# A helical minibinder against an actinomycete DUF177 protein

The target is a DUF177 domain-containing protein from Actinomycetota, possibly a single domain of it: MMVGSSTSGADRLIIDVVELQRRTGTRRGVSASLVLPDLEVGERCVLDGRLDVDLVVEAATEGVVAVGGLRGESRVPCRRCLEDVVEPLEVEMREIFERHPTEGETWPIEDERIDLTPVVRELALLGLPLAPVCREDCAGPEPDRFPAIAHVEPVEDAPTLRDERWAALDDLTFDD

The starting binder has 63 residues: DKKEELKKELRELREELINRFTKDFKELVKKTGYSSKRFERRYKRKALKQIDKEKKRLIKRYQ

The binder's two helices lie against a target helix bearing E122, L125 and L126, and the loop that follows it through L130 and A131. Around this mostly hydrophobic patch, the target presents R44, R79, R80, E95 and a flexible-looking tail with an acidic end.

Nothing here is measured: structures are modelled, and each effect on binding reflects how a prediction rates the interface. Mutations are always in the binder, and each mutant is compared with the parent sequence, the best design so far.

## The central patch and its margins

The first mutant combines F39L and R61E. F39 rests on target E122 and L126, while R61 sits near the like-charged target R80. The predicted effect is positive, and this becomes the parent sequence. The pose shifts, L39 keeps both partners, and E61 only grazes R80. Relieved repulsion may help, as may a better leucine fit.

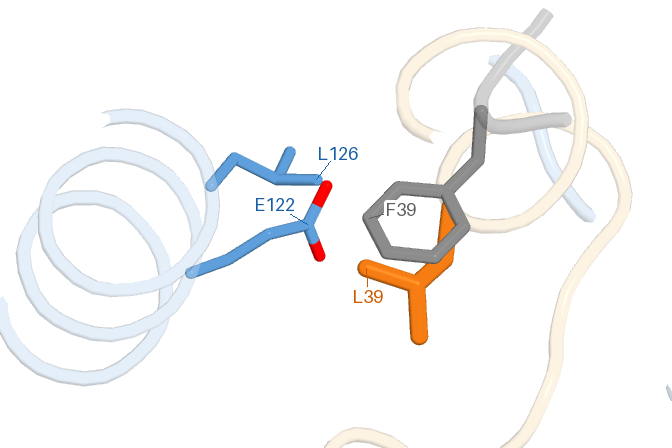
F39L beside target E122 and L126, with the old side chain gray, the new one orange and target residues blue. Here and below, any dashes link polar atoms that lie close in one sampled model; some don't hold up in repeat predictions, and the text doesn't count them.

K7M and E9P change two first-helix residues with no steady target contact. The pair is expected to reduce affinity sharply. M7 reaches target F174, but the pose moves and binder F21 leaves target L130. Proline, lacking a backbone NH, may disturb the helix.

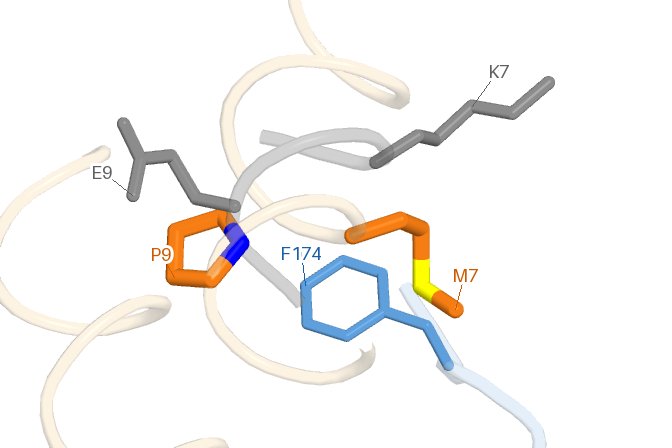
K7M and E9P with target F174, the old binder laid onto the new pose.

Next come Y43R and Q50Y. Y43 covers target L126 and L130, and Q50 meets target L130 and A131. The predicted effect is strongly negative. No reliable binding mode emerges, so any reason is tentative, but a charge would suit those leucines poorly.

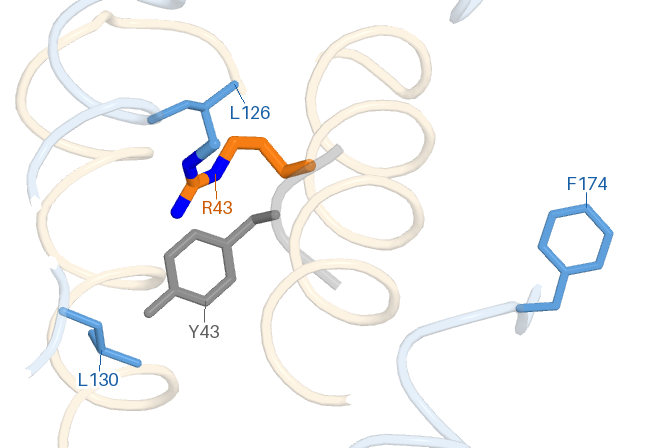
Y43R with target L126, L130 and F174.

D24P replaces an aspartate paired with target R44, while L39F restores the original ring over target E122 and L126. Predicted affinity falls steeply. In a shifted pose, F39 adds target L125 and P24 touches target V41. Losing the salt bridge and placing proline mid-helix are both plausible costs.

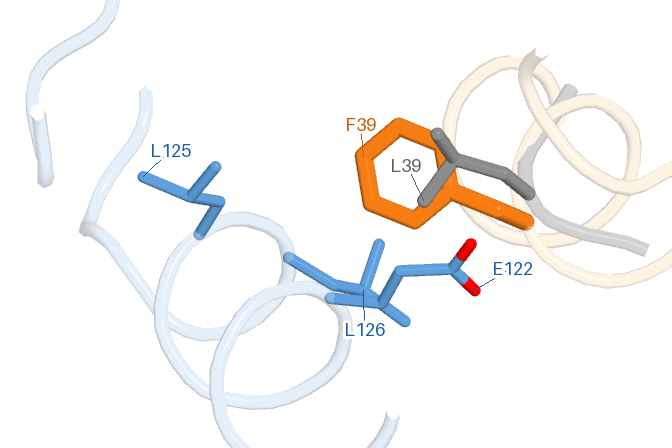
L39F with target E122, L125 and L126, the old binder overlaid on the new pose.

## Contacts with the tail, the backbone and R44

F25I and K26E alter two links to the target's tail: F25 against F174, and K26 paired with D176. A large loss of affinity is expected. The binder shifts and neither replacement holds a contact. Isoleucine may lack the ring's reach, and glutamate would repel the acidic tail.

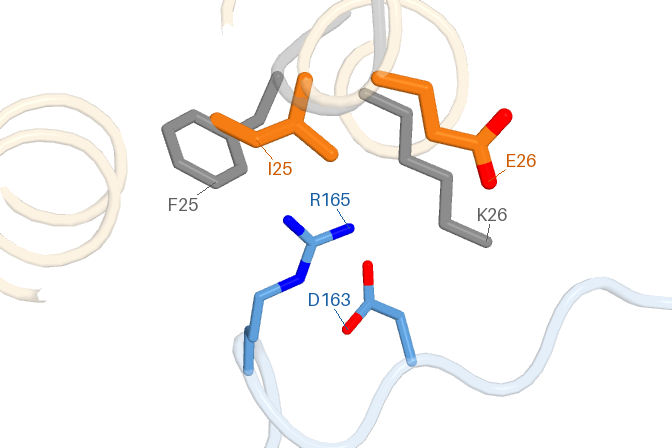
F25I and K26E with target D163 and R165, the old binder overlaid on the new pose.

F25L changes the same ring beside target F174, accompanied by E61F at a position skimming target R80 and I149. Here too the predicted effect is strongly negative. The pose shifts, F61 finds target E136, and L25 has no lasting partner. Both aliphatic replacements lose F174, suggesting that position 25 prefers an aromatic, though neither is tested alone.

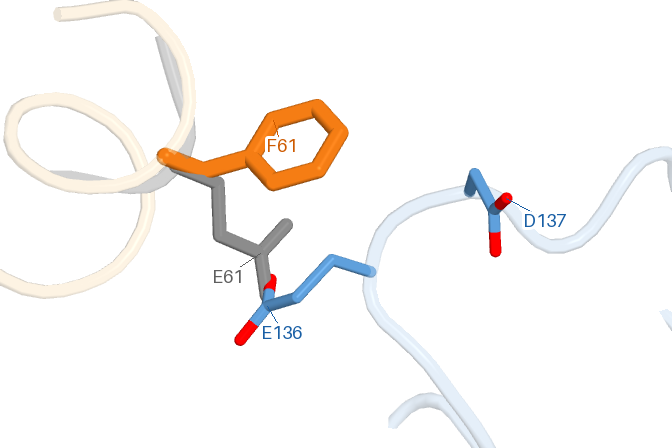
E61F near target E136 and D137, the old binder overlaid on the new pose.

R38A and K46N shorten two basic side chains. R38 contacts target G104 and W107 and pairs with E122; K46 hydrogen-bonds to the target backbone at L126, G127 and L128. This mutant is expected to reduce affinity greatly. It adopts a different pose, with A38 against target E103 and N46 retaining only L126. The long side chains probably fix the binder's register, with lysine capping the target helix's end.

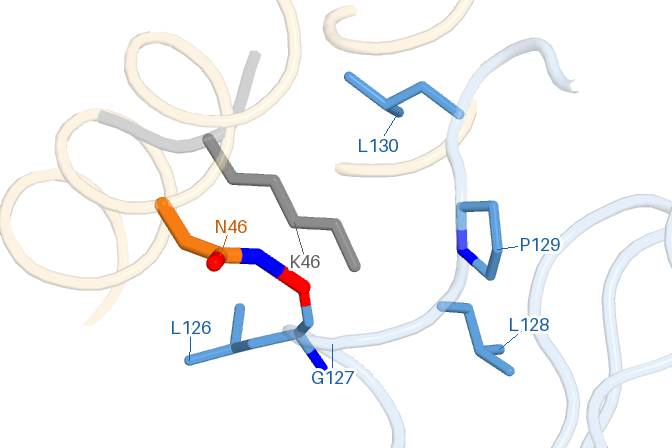
K46N beside target L126 through L130.

D24Y and E54D modify the salt bridges to target R44 and R79, respectively. The predicted effect is negative, and large. D54 still pairs with R79, whereas Y24 merely lies against R44 and L130 in a shifted pose. The lost charge at 24 seems the likelier cause.

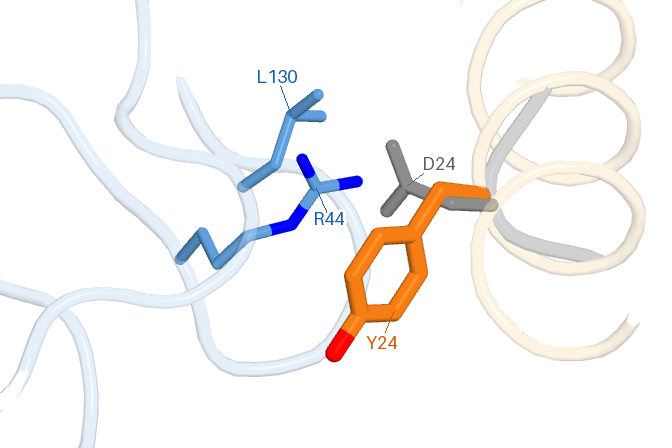
D24Y with target R44 and L130, the old binder overlaid on the new pose.

T22K and E40K act where binder T22 touches target L172 and binder E40 touches target F174. Together they are expected to enhance affinity, and both enter the parent sequence. K22 keeps L172 and hydrogen-bonds to the backbone of target D171, while K40 pairs with target D176. Lysine plausibly suits this tail by offering a hydrocarbon stem to its hydrophobic residues and a positive tip to its acids.

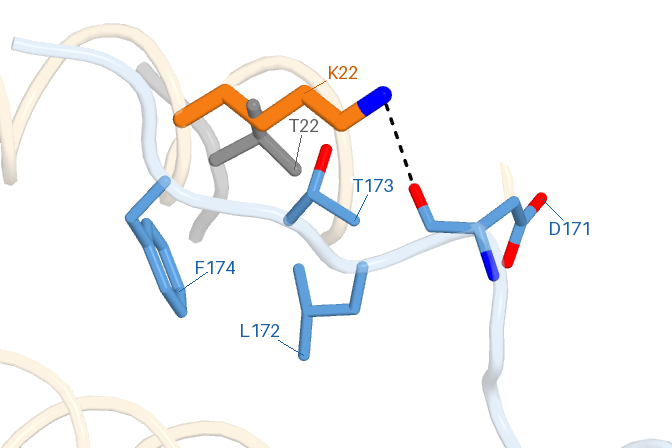
T22K beside target D171 through F174.

## The rim of the site

R14N removes an arginine that touches target W166 and pairs with D171; K60W enlarges a residue brushing target V152. The predicted effect is neutral, and the parent sequence stays. The pose shifts, N14 scarcely reaches target L169, and W60 settles against V152. Either both changes matter little or they cancel.

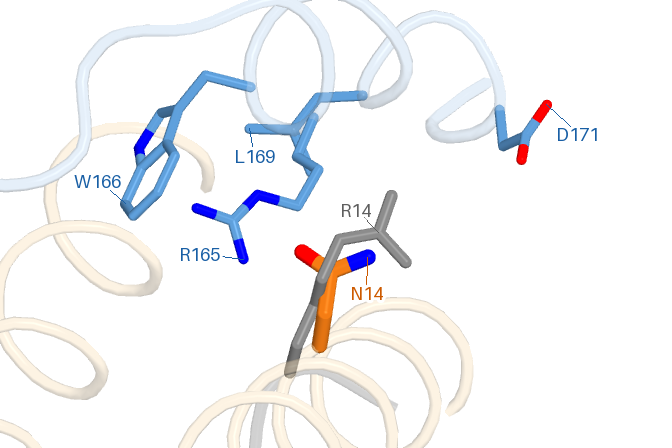
R14N with target R165, W166, L169 and D171.

In the E9D, Q63L mutant, the original glutamate grazes target R145 and the terminal glutamine lies along target E153, P154 and V155. Expected affinity is essentially unchanged. Neither replacement keeps a steady contact, so these peripheral interactions probably contribute little.

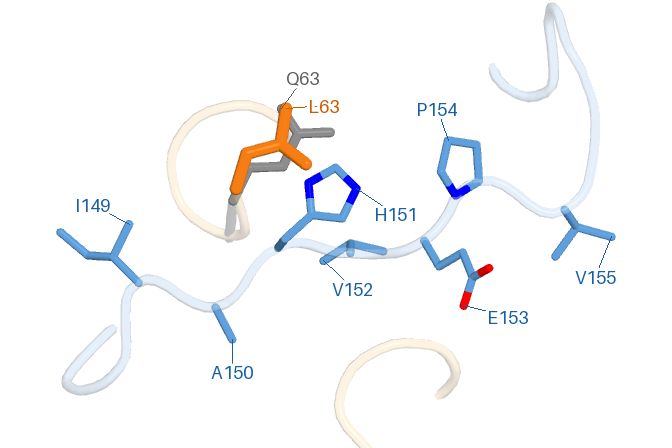
Q63L near target I149 through V155.

D24F again replaces the partner of target R44, now with K37L at a residue loosely touching target G104 and E105. The predicted effect is strongly negative. L37 makes no steady contact, and F24 spreads over target V41, R44 and L130 as the binder shifts. As with proline and tyrosine, hydrophobic contact apparently cannot replace the charge pair.

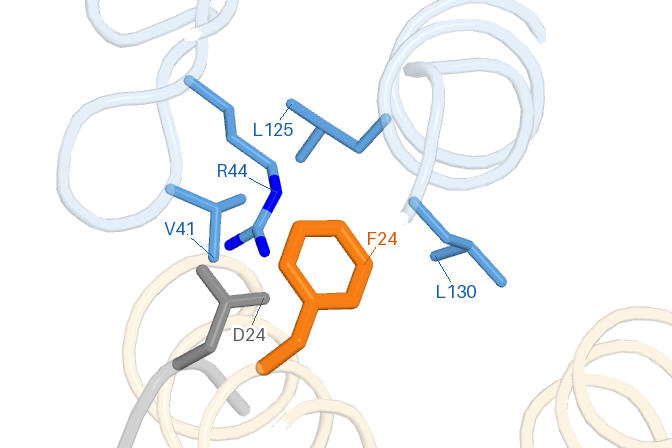
D24F with target V41, R44, L125 and L130.

## Around L130 and the R79–R80 pair

I18N and E61V change an isoleucine resting on target L172 and a glutamate that now pairs with target R80. Affinity is expected to drop substantially. Both contacts vanish, and the shifted binder's F21 leaves target L130 and A131. Asparagine is probably a poor partner for leucine, though the lost charge may contribute.

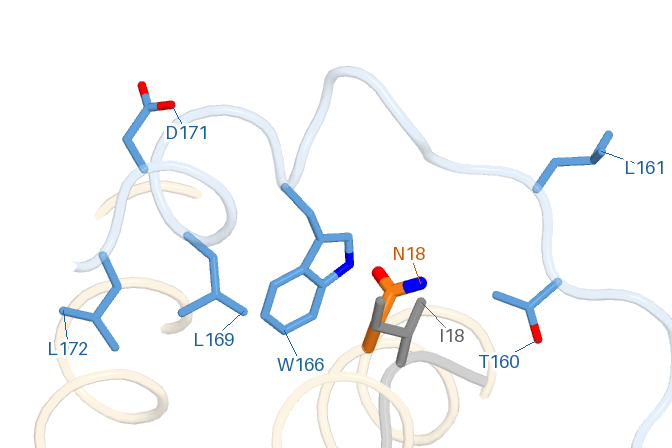
I18N with target residues including W166, L169, D171 and L172.

K7E reverses a charge with no steady partner, and E61L replaces the acid facing target R80. The prediction is again strongly negative. L61 holds no contact, E7 skims target P159 and L161, and F21 again slips off the target. Every hydrophobic replacement at 61 accompanies a loss, hinting that an acid suits this basic neighbourhood.

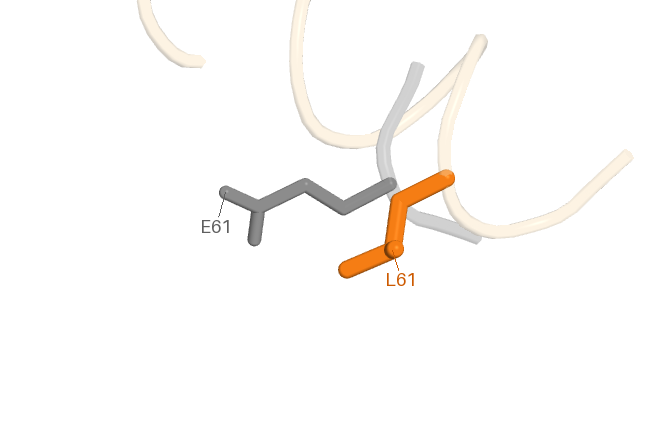
E61L with the old binder overlaid on the new pose and no target residue close enough to draw.

F21Y adds a hydroxyl to the ring on target L130 and A131, while E54D shortens the partner of target R79. The predicted effect is positive, and both join the parent sequence. Y21 keeps L130, D54 keeps R79, and binder R38 and K40 gain hydrogen bonds to the target backbone at E105 and F174. These local contacts do not clearly explain the gain. E61 loses its bridge to R80, so that bridge itself appears dispensable.

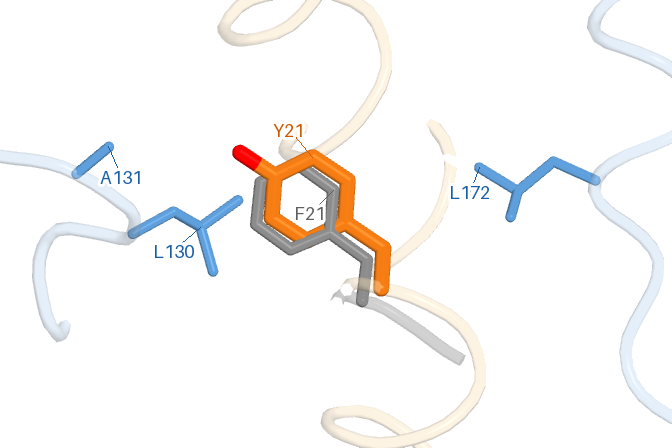
F21Y with target L130, A131 and L172.

K2R changes a residue without a steady contact, and L48K one that leans on target L169. No appreciable change in affinity is expected, so neither is kept. R2 stays free, while K48 still touches L169, presumably through its hydrocarbon stem.

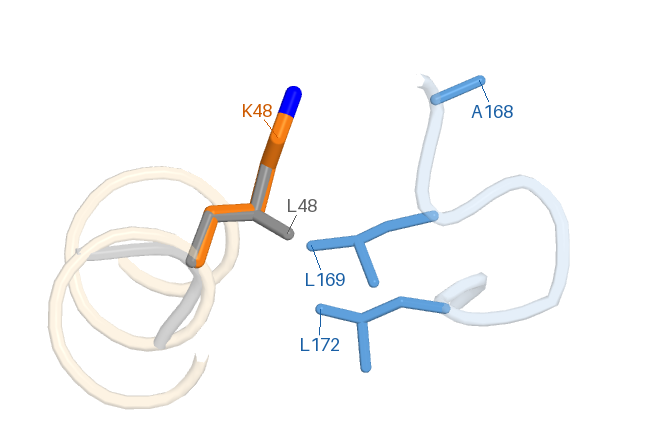
L48K with target A168, L169 and L172.

R41Q and D54L neutralize the partners of target E105 and R79, respectively. The predicted effect is heavily negative. Q41 loses contact, L54 only brushes target A131 and V133, and the shift pulls binder Y21 and F25 from their partners. One or both salt bridges likely help hold the pose.

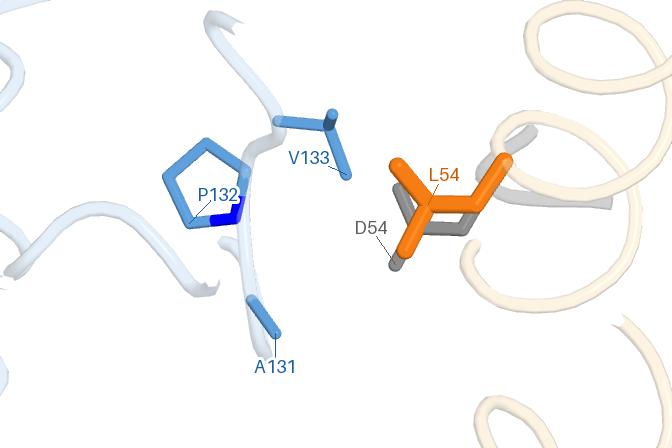
D54L near target A131, P132 and V133, the old binder overlaid on the new pose.

R14E reverses the charge paired with target D171, alongside L48K against target L169. Predicted affinity stays about level. The pose shifts, E14 lies against target R165 and A168, and K48 keeps L169. Like R14N, this suggests the D171 bridge is optional.

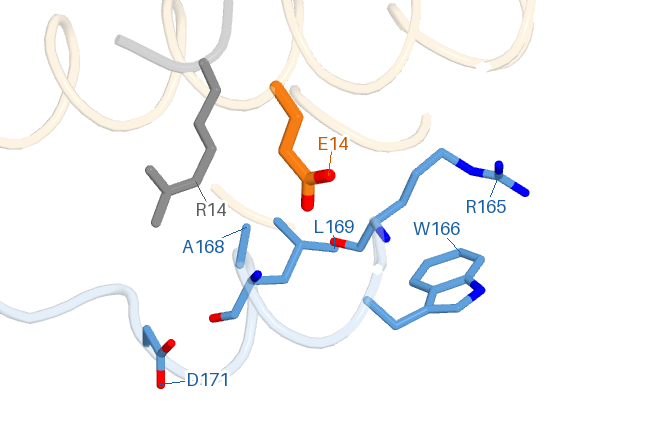
R14E with target R165, W166, A168, L169 and D171.

## What the target favors

The best design carries F21Y, T22K, F39L, E40K, E54D and R61E, and its confidently modelled interface is expected to bind far better than the starting one: DKKEELKKELRELREELINRYKKDFKELVKKTGYSSKRLKRRYKRKALKQIDKDKKRLIKEYQ

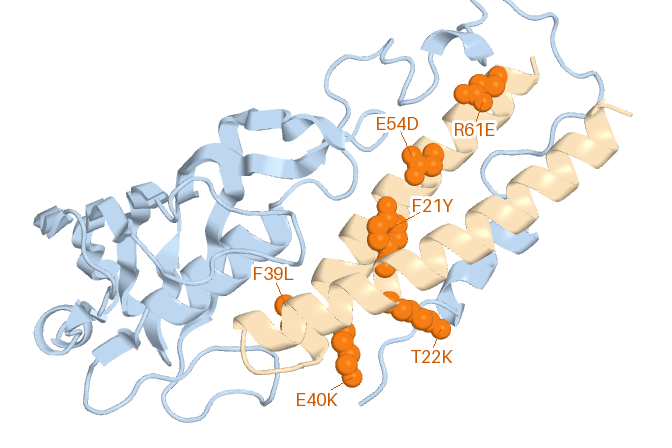
The final complex, with the target pale blue, the binder pale orange and side chains that differ from the start as orange spheres.

Because mutations come in pairs, individual preferences remain inferences. The predictions favor hydrophobic cover for target L126 and L130, supplied by binder Y21, L39 and Y43. Long basic residues at binder 38, 41 and 46 suit the target's E122, E105 and exposed backbone. Acids are favored at 24 and 54, facing target R44 and R79, and probably at 61. For the target's tail, the predictions prefer a hydrophobe at 18, an aromatic at 25 and lysines at 22 and 40.

Binder positions 14, 48 and 63 appear tolerant. The changes to avoid are prolines within helices, charge in place of Y43, shortened basic anchors, and hydrophobic residues in place of the acids facing the target's arginines.